# An antibody Fv against the KH-like domain of Der

How does an antibody grip a helical surface where charged side chains lie among nonpolar ones? Covering the nonpolar groups is favourable, but each charge taken from water needs a replacement partner. That is the problem posed by this site on the KH-like domain of the GTPase Der from Heliobacterium modesticaldum.

Target sequence: RRISTSVLNELLADIQRVTPAPTDRGRRLKILFVTQTAVKPPTFVFFVNDEDLFHFSYRRHVENRFRETFGFEGVPMRFFIRERE

Starting Fv: VH: DVQLQESGPSLVKPSQTLSLTCSVTGDSITSGYWSWIRKFPGNRLEYMGYVYSSDNTYYNPSLKSRISITRDTSKNQYYLDLNSVTTEDTATYYCANSSFNYWGQGTLVTVSA VL: DIVLTQSPATLSVTPGNSVSLSCRASQSVGNVLHWYQQKSHESPRLLIKYASQSLSGIPSRFSGSGSGTDFTLSINSVETEDFGMYFCQQSYDDPKTFGGGTKLEIK

Modelled complex:
Amino acid sequence: RRISTSVLNELLADIQRVTPAPTDRGRRLKILFVTQTAVKPPTFVFFVNDEDLFHFSYRRHVENRFRETFGFEGVPMRFFIRERE
Amino acid sequence: DVQLQESGPSLVKPSQTLSLTCSVTGDSITSGYWSWIRKFPGNRLEYMGYVYSSDNTYYNPSLKSRISITRDTSKNQYYLDLNSVTTEDTATYYCANSSFNYWGQGTLVTVSA
Amino acid sequence: DIVLTQSPATLSVTPGNSVSLSCRASQSVGNVLHWYQQKSHESPRLLIKYASQSLSGIPSRFSGSGSGTDFTLSINSVETEDFGMYFCQQSYDDPKTFGGGTKLEIK
Repeated sequence: RRISTSVLNELLADIQRVTPAPTDRGRRLKILFVTQTAVKPPTFVFFVNDEDLFHFSYRRHVENRFRETFGFEGVPMRFFIRERE
Repeated sequence: DVQLQESGPSLVKPSQTLSLTCSVTGDSITSGYWSWIRKFPGNRLEYMGYVYSSDNTYYNPSLKSRISITRDTSKNQYYLDLNSVTTEDTATYYCANSSFNYWGQGTLVTVSA
Repeated sequence: DIVLTQSPATLSVTPGNSVSLSCRASQSVGNVLHWYQQKSHESPRLLIKYASQSLSGIPSRFSGSGSGTDFTLSINSVETEDFGMYFCQQSYDDPKTFGGGTKLEIK
């Protein structure tokens, strides 16, 4: 299933609003936007301010919200992180 | 706090282009997507479209041949152009952010001769 | 397009009583259904996201429930400032669509 970029980014914005990422040395992860690049398996690319801030526990939280919201329970998903300026 | 404010003419003649500006403060329009929504007389809301990072756009198919949404990142503004308007385009126009938790105050645009 | 049907169109209530507003989708939208309040001469105000997610700054008397095609906004002990229009909106699939609204008015 391909999900439109606007639907993905609405959820992304809401995740960060409800549960902000923890700070690390005075810096906070910002996930700037997300896009889906494949459907078999569903593959998403997150563009962030600093990929070193995207710690495993927060990544798992984001991944679980995507699974829950879009009905991907039990579906292998791929998440890739790219740094943006 | 993020603030959005619509500006533009309140009266447009049929067949002309309706042009509106949304000015954004408290957040940068270089990330996320930025939307236009309109409310017709009779309380019907219609999602019009968005402009997204790198100037990608989405337009509601009901408007796709007439609508253009653009942005100017140096001014932190984005714009609505709706071509060939008729009286049926009379509505209050709103701009809104990605998660729809910030809206402008709305601007009434009347289309009449 | 996904059609959202809100009922009733108008709901008259005495302050202090509780009410429920219905939104029904023409096809499943999962939980990607949001609720807004709009008072006269104001912009829409987001009340509930993803069917039941509460928001900072929104009174706790507002709550949402439902999934799939049937959704409810509940207002416990209505206050006079709650009168106005209420809209549901889906972001499950494009184009995003709104319901026709429920007008909440004083009885």

H: and L: mark the binder's heavy and light chains, each numbered sequentially, and target residues carry no prefix. All structures and effects on binding here are computed predictions, not measurements. Each variant is compared with the parent sequence, the best design so far.

## L:p.Ser91Gly

Does L:p.Ser91Gly, in CDR-L3, favour binding or disfavour it? Neither, the prediction suggests, and the parent sequence stays.

Serine hydrogen-bonds to Glu10, whereas glycine only grazes Val7. Hydrogen bonds from L:His34 to Glu10 and from L:Tyr50 to the Leu11 backbone also disappear, so these bonds seem dispensable.

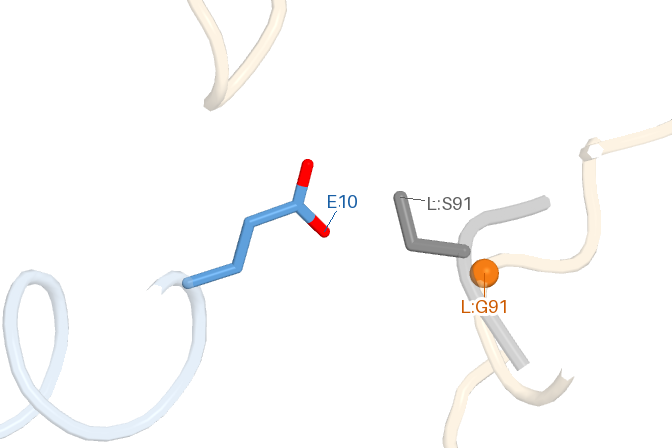
L:p.Ser91Gly beside Glu10, with the old side chain gray, the new one orange and the target's residues blue. Dashes in these pictures mark polar contacts in a single prediction; a bond that most other predictions lack is treated as absent in the text.

## L:p.Tyr50Phe

If CDR-L2 acquires L:p.Tyr50Phe, which way does predicted binding move? Probably nowhere, so tyrosine remains.

Phenylalanine loses the hydrogen bond to the Leu11 backbone but still lies against Leu11, Asp14 and Thr69, while H:Ser99 gains contact with Ala13. The hydroxyl appears to add little.

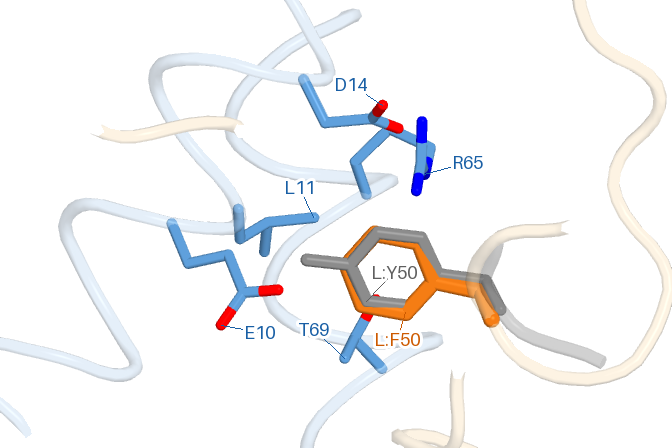
L:p.Tyr50Phe among Glu10, Leu11, Asp14, Arg65 and Thr69.

## H:p.Tyr52Ser and L:p.Lys96His

What is your verdict on H:p.Tyr52Ser with L:p.Lys96His: help, hindrance or neither? A large predicted hindrance, and both are dropped.

In the parent sequence, H:Tyr52 of CDR-H2 rests on Thr5, Asn9 and Phe33 and hydrogen-bonds to Asn9. L:Lys96 of CDR-L3 hydrogen-bonds to Ser6 and forms a salt bridge with Glu10. The variant cannot be placed reliably. A small serine and a mostly neutral histidine could each weaken those interactions, but neither is tested alone.

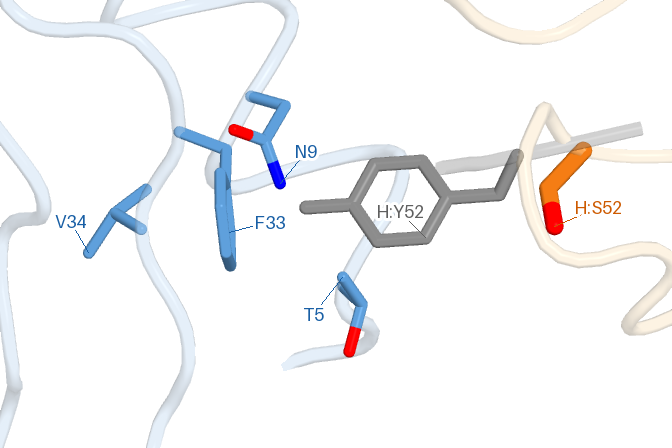
H:p.Tyr52Ser with Thr5, Asn9, Phe33 and Val34.

## L:p.Tyr50Leu

Is L:p.Tyr50Leu good news, bad news or neither? Very bad news for predicted binding, so it is discarded.

No dependable binding geometry emerges to show what leucine touches. Since phenylalanine is tolerated, we can infer that the surface of Leu11, Asp14 and Thr69 suits a flat ring better than a branched chain.

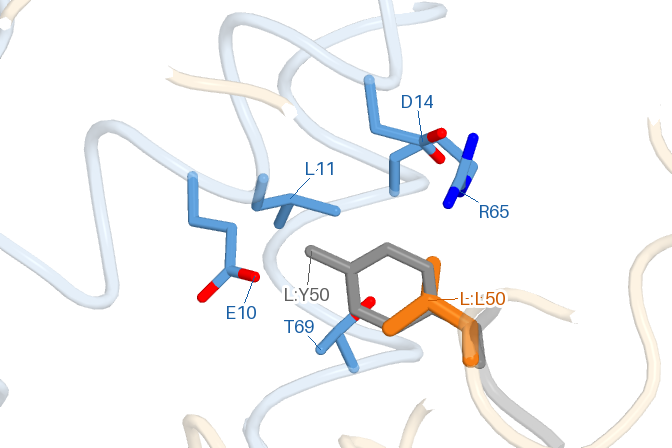
L:p.Tyr50Leu among Glu10, Leu11, Asp14, Arg65 and Thr69.

## L:p.Tyr50Met

After L:p.Tyr50Met, does the binder attach better than before? No, it is predicted to attach less well, and tyrosine stays.

The loss is smaller than with leucine, though the pose is again uncertain. Flexible methionine may imitate the ring's packing somewhat better, but hydrophobicity alone seems insufficient.

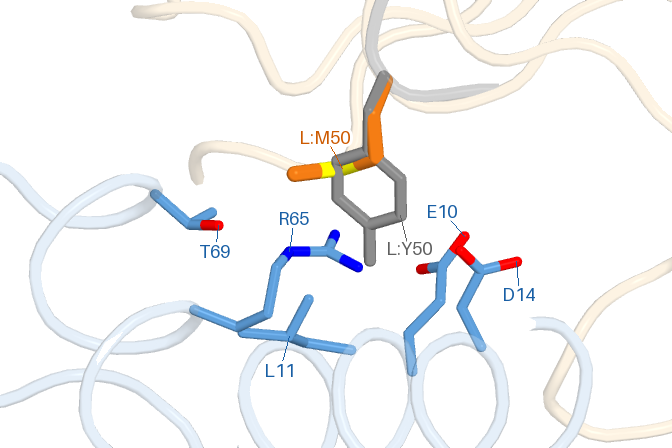
L:p.Tyr50Met laid onto the earlier design's pose, with Glu10, Leu11, Asp14, Arg65 and Thr69.

## L:p.Lys96Arg

Is predicted binding increased, decreased or unchanged by L:p.Lys96Arg? Increased, and this variant becomes the parent sequence.

Arginine keeps lysine's hydrogen bond to Ser6 and salt bridge with Glu10, and its broad guanidinium group may span the two more comfortably. The surroundings shift as well. Glu10 gains packing from H:Ser98 while losing that of H:Tyr33 and its hydrogen bonds with L:His34 and L:Ser91. Meanwhile L:Val32 settles against Phe70, and L:Asn31 hydrogen-bonds to Thr69, backbone to backbone.

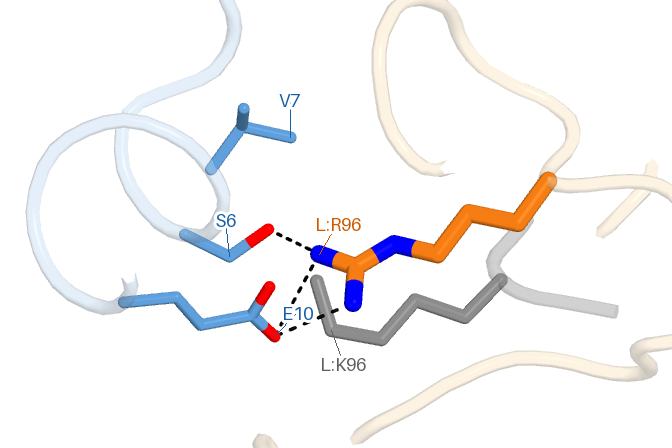
L:p.Lys96Arg with Ser6, Val7 and Glu10.

## L:p.Tyr50Ile and L:p.Tyr92Lys

Do L:p.Tyr50Ile and L:p.Tyr92Lys together favour binding or disfavour it? They strongly disfavour it in the prediction, and neither is kept.

Two rings go: L:Tyr50 from Leu11, Asp14 and Thr69, and L:Tyr92, in CDR-L3, from Arg1 and Phe70. The new contacts are too uncertain to read. The result fits a preference for a ring at L:50, but the lysine may share the responsibility.

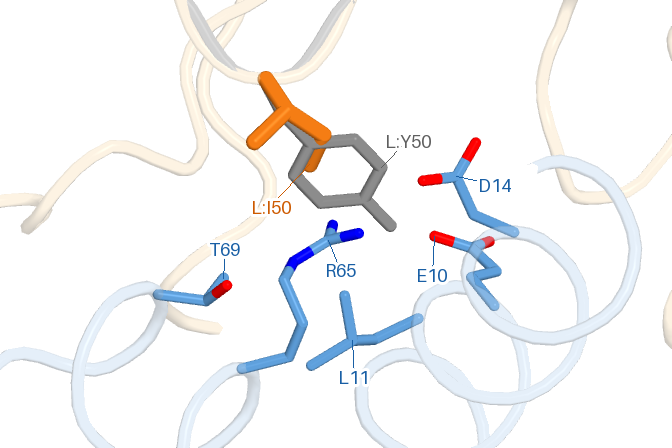
L:p.Tyr50Ile laid onto the earlier design's pose, with Glu10, Leu11, Asp14, Arg65 and Thr69.

## H:p.Ser98Thr and H:p.Ser99Thr

Suppose CDR-H3 acquires H:p.Ser98Thr and H:p.Ser99Thr: where does predicted binding go? Upward, most likely, and both join the parent sequence.

The neighbours trade roles at Glu10. Position H:98 goes from packing to a glancing touch, while H:99 goes from a glancing touch to packing and a hydrogen bond. H:Phe100 now meets Ala13 and Arg17, and L:Lys49 no longer lies near the like charge of Arg17. Threonine's branching may steady the loop, though neither substitution can be credited alone.

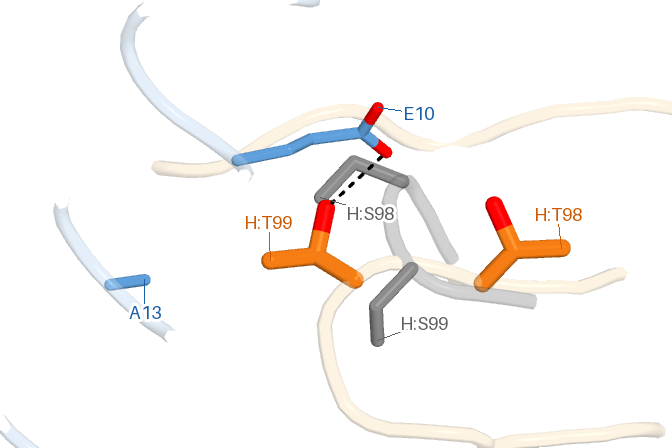
H:p.Ser98Thr and H:p.Ser99Thr with Glu10 and Ala13.

## L:p.Ser91Leu

Would you call L:p.Ser91Leu a help, a hindrance or neither? A severe hindrance to modelled binding, so serine stays.

Both side chains merely brush Val7 and Glu10, and L:Gln53 even gains a hydrogen bond to Arg65, so the contacts do not explain the loss. Given the earlier tolerance of glycine, limited room is a plausible guess.

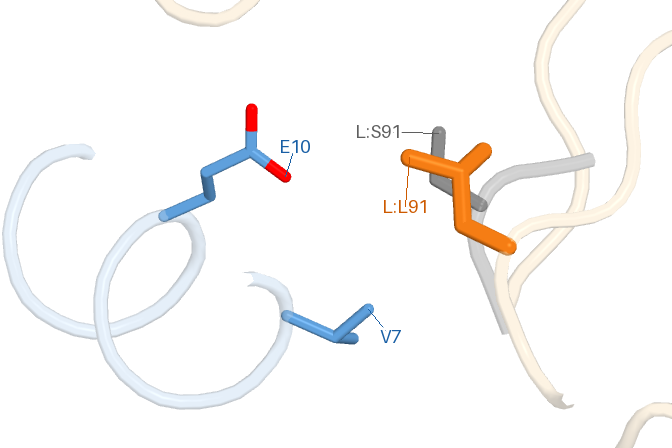
L:p.Ser91Leu with Val7 and Glu10.

## L:p.Asp94Leu

What sort of news is L:p.Asp94Leu, in CDR-L3? Bad news for predicted binding, and it is set aside.

Aspartate hydrogen-bonds to Ser4, while leucine only skims Ser4 and Ser6. H:Tyr52 gains contact with Phe33, but H:Tyr50 loses a hydrogen bond to Ser6 and L:Asp93 its salt bridge with Arg1. A greasy side chain probably suits this polar corner poorly.

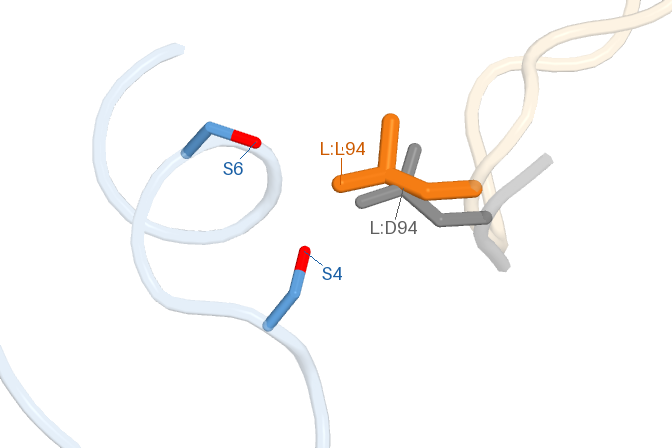
L:p.Asp94Leu with Ser4 and Ser6.

## L:p.Arg96Lys

Does the binder attach better after L:p.Arg96Lys? No, it is expected to attach far less well, and arginine is retained.

Lysine still pairs with Glu10 but now misses Ser6. The contact of H:Tyr33 with Asn9 and the salt bridge from L:Asp93 to Arg1 also go. Arginine thus leads in two backgrounds, suggesting that its shape and hydrogen bonding matter beyond its charge.

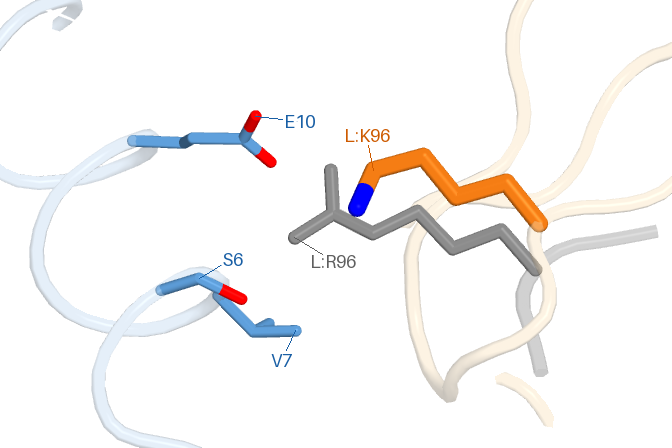
L:p.Arg96Lys with Ser6, Val7 and Glu10.

## L:p.Asn31Lys

How would you classify computed binding after L:p.Asn31Lys, in CDR-L1: increased, decreased or unchanged? Increased, and lysine enters the parent sequence.

The backbone hydrogen bond with Thr69 survives, and the longer side chain adds packing against Glu68 and Thr69 and a salt bridge with Glu68. Reaching that carboxylate without giving up an existing contact likely explains the gain.

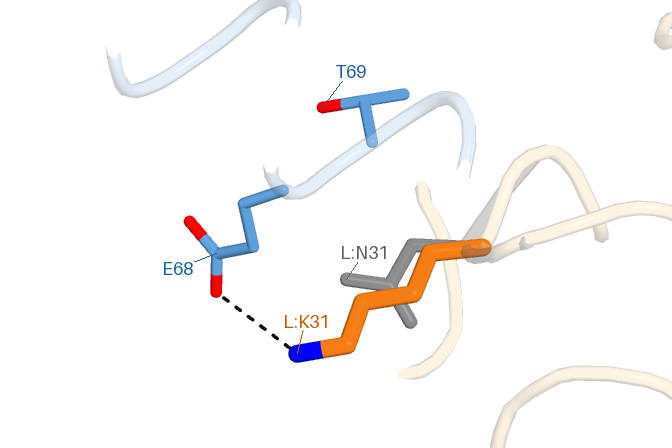
L:p.Asn31Lys with Glu68 and Thr69.

## H:p.Phe100Tyr

Is binding favoured or disfavoured by H:p.Phe100Tyr, in CDR-H3? Neither, it seems from the prediction, so phenylalanine stays.

Either ring covers Ala13 and Arg17. The added hydroxyl finds no evident partner, and a new hydrogen bond from L:Tyr92 to Arg1 brings no clear benefit.

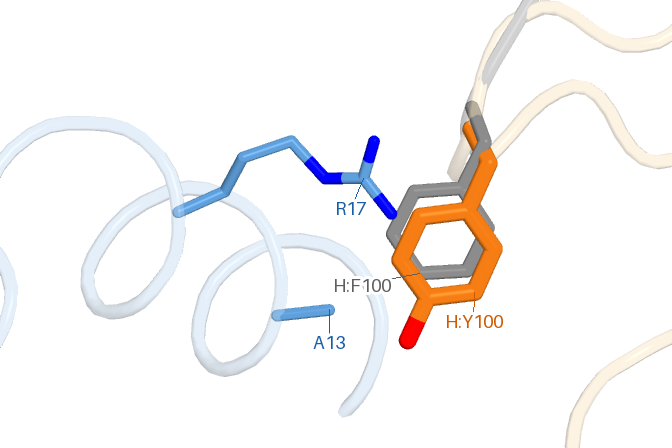
H:p.Phe100Tyr with Ala13 and Arg17.

## H:p.Tyr50Asn and H:p.Asn56Asp

If CDR-H2 takes on H:p.Tyr50Asn and H:p.Asn56Asp, which way does modelled binding move? It probably stays flat, and the pair is not adopted.

H:Tyr50 packs against Ser6 and hydrogen-bonds to it, whereas asparagine scarcely reaches it. Position H:56, previously without a stable contact, now grazes Thr5 and Phe33. New contacts from H:Tyr33 to Thr5 and L:Gln53 to Asp14 may compensate, or this tyrosine may simply matter little.

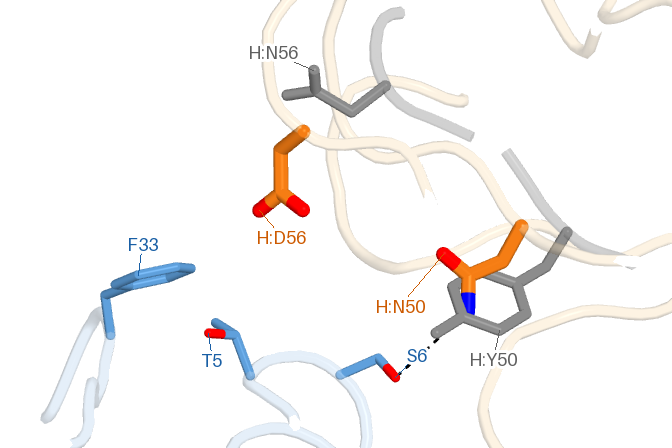
H:p.Tyr50Asn and H:p.Asn56Asp with Thr5, Ser6 and Phe33.

## H:p.Phe100Trp

Is H:p.Phe100Trp a help or a hindrance to predicted binding? Neither, really, and the parent sequence stands.

Tryptophan lies on Ala13 and Arg17 just as phenylalanine does. This patch apparently accepts a larger ring without rewarding it.

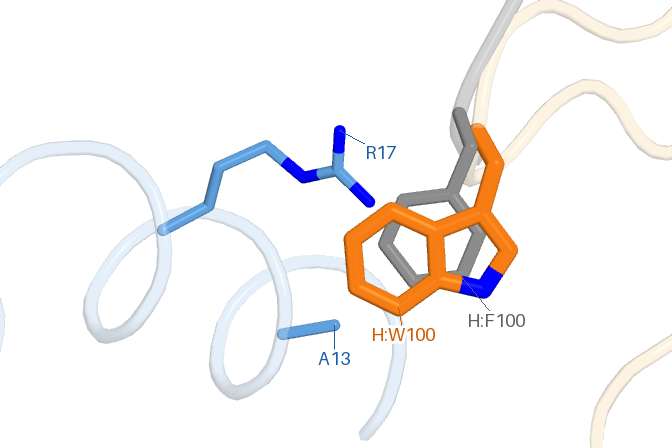
H:p.Phe100Trp with Ala13 and Arg17.

## L:p.Ser54Leu and L:p.Ser91Leu

Do L:p.Ser54Leu and L:p.Ser91Leu bring good news, bad news or neither? Bad news for computed binding, so both serines remain.

Position L:54, in CDR-L2, has no lasting target contact either way, and L:91 still only brushes Val7 and Glu10. Elsewhere, H:Phe100 leaves Ala13, H:Tyr50 loses its hydrogen bond to Ser6, and L:Lys49 stops packing against Asp14 and nears the like-charged Arg17. Gains from H:Tyr52 to Phe33 and L:Gln53 to Asp14 apparently fall short. Leucine at L:91 is suspect because it is unfavourable alone in an earlier parent sequence.

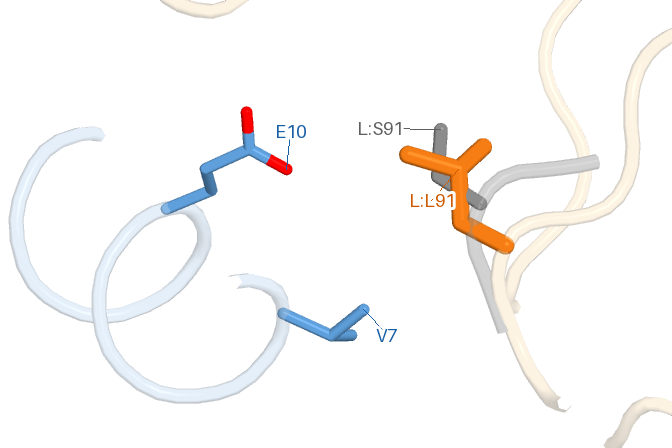
L:p.Ser91Leu beside Val7 and Glu10.

## L:p.Tyr50Phe and L:p.Asp94Lys

With L:p.Tyr50Phe and L:p.Asp94Lys, does the binder attach better? No, its predicted attachment is far weaker, and neither is carried forward.

Phenylalanine keeps Leu11 and Thr69 but exchanges Asp14 for Glu10. L:Asp94 only skims Ser4 and Ser6 in this parent sequence, and lysine skims just Ser4. H:Phe100 comes off Ala13 and Arg17, and L:Lys49 loses its packing with Asp14, although L:Tyr92 gains a hydrogen bond to Arg1. Phenylalanine's earlier neutrality casts suspicion on the charge reversal, but that substitution is never isolated.

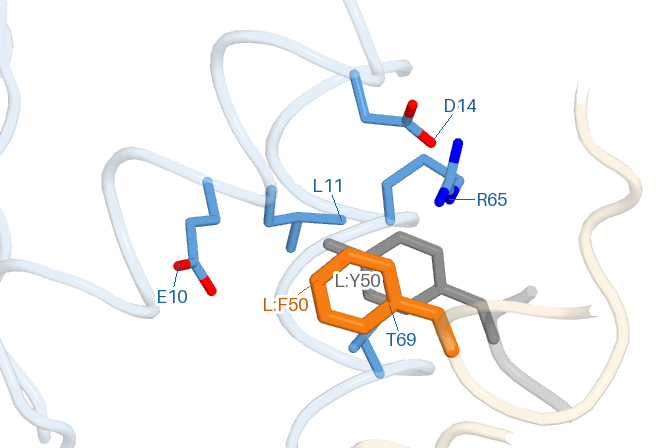
L:p.Tyr50Phe with Glu10, Leu11, Asp14, Arg65 and Thr69.

## What this target wants

The best design combines L:p.Lys96Arg, H:p.Ser98Thr, H:p.Ser99Thr and L:p.Asn31Lys. Its interface is confidently modelled, and its predicted binding is far better than the starting design's.

Its sequence: VH: DVQLQESGPSLVKPSQTLSLTCSVTGDSITSGYWSWIRKFPGNRLEYMGYVYSSDNTYYNPSLKSRISITRDTSKNQYYLDLNSVTTEDTATYYCANTTFNYWGQGTLVTVSA VL: DIVLTQSPATLSVTPGNSVSLSCRASQSVGKVLHWYQQKSHESPRLLIKYASQSLSGIPSRFSGSGSGTDFTLSINSVETEDFGMYFCQQSYDDPRTFGGGTKLEIK

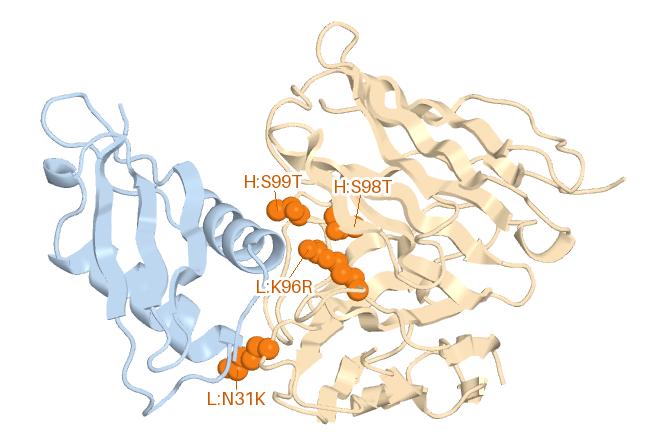
The whole final complex, with the target pale blue, the binder pale orange and side chains that differ from the start as orange spheres.

The predictions favour well-placed partners for the target's acidic residues. Arginine at L:96 spans Glu10 and Ser6, the threonine pair at H:98 and H:99 supplies a hydrogen bond to Glu10, and lysine at L:31 reaches Glu68. The framework residue L:Lys49 pairs with Asp14, though it is never varied.

They also favour an aromatic ring at L:50, over Leu11, Asp14 and Thr69, and accept phenylalanine, tyrosine or tryptophan at H:100, over Ala13 and Arg17. H:Tyr33 and H:Tyr50 around Ser6, and L:Val32 and L:Tyr92 on Phe70, complete the interface, with their individual contributions untested.

Finally, the predictions favour keeping L:91 small and L:94 as aspartate, and they argue against aliphatic side chains at L:50 or lysine in place of arginine at L:96.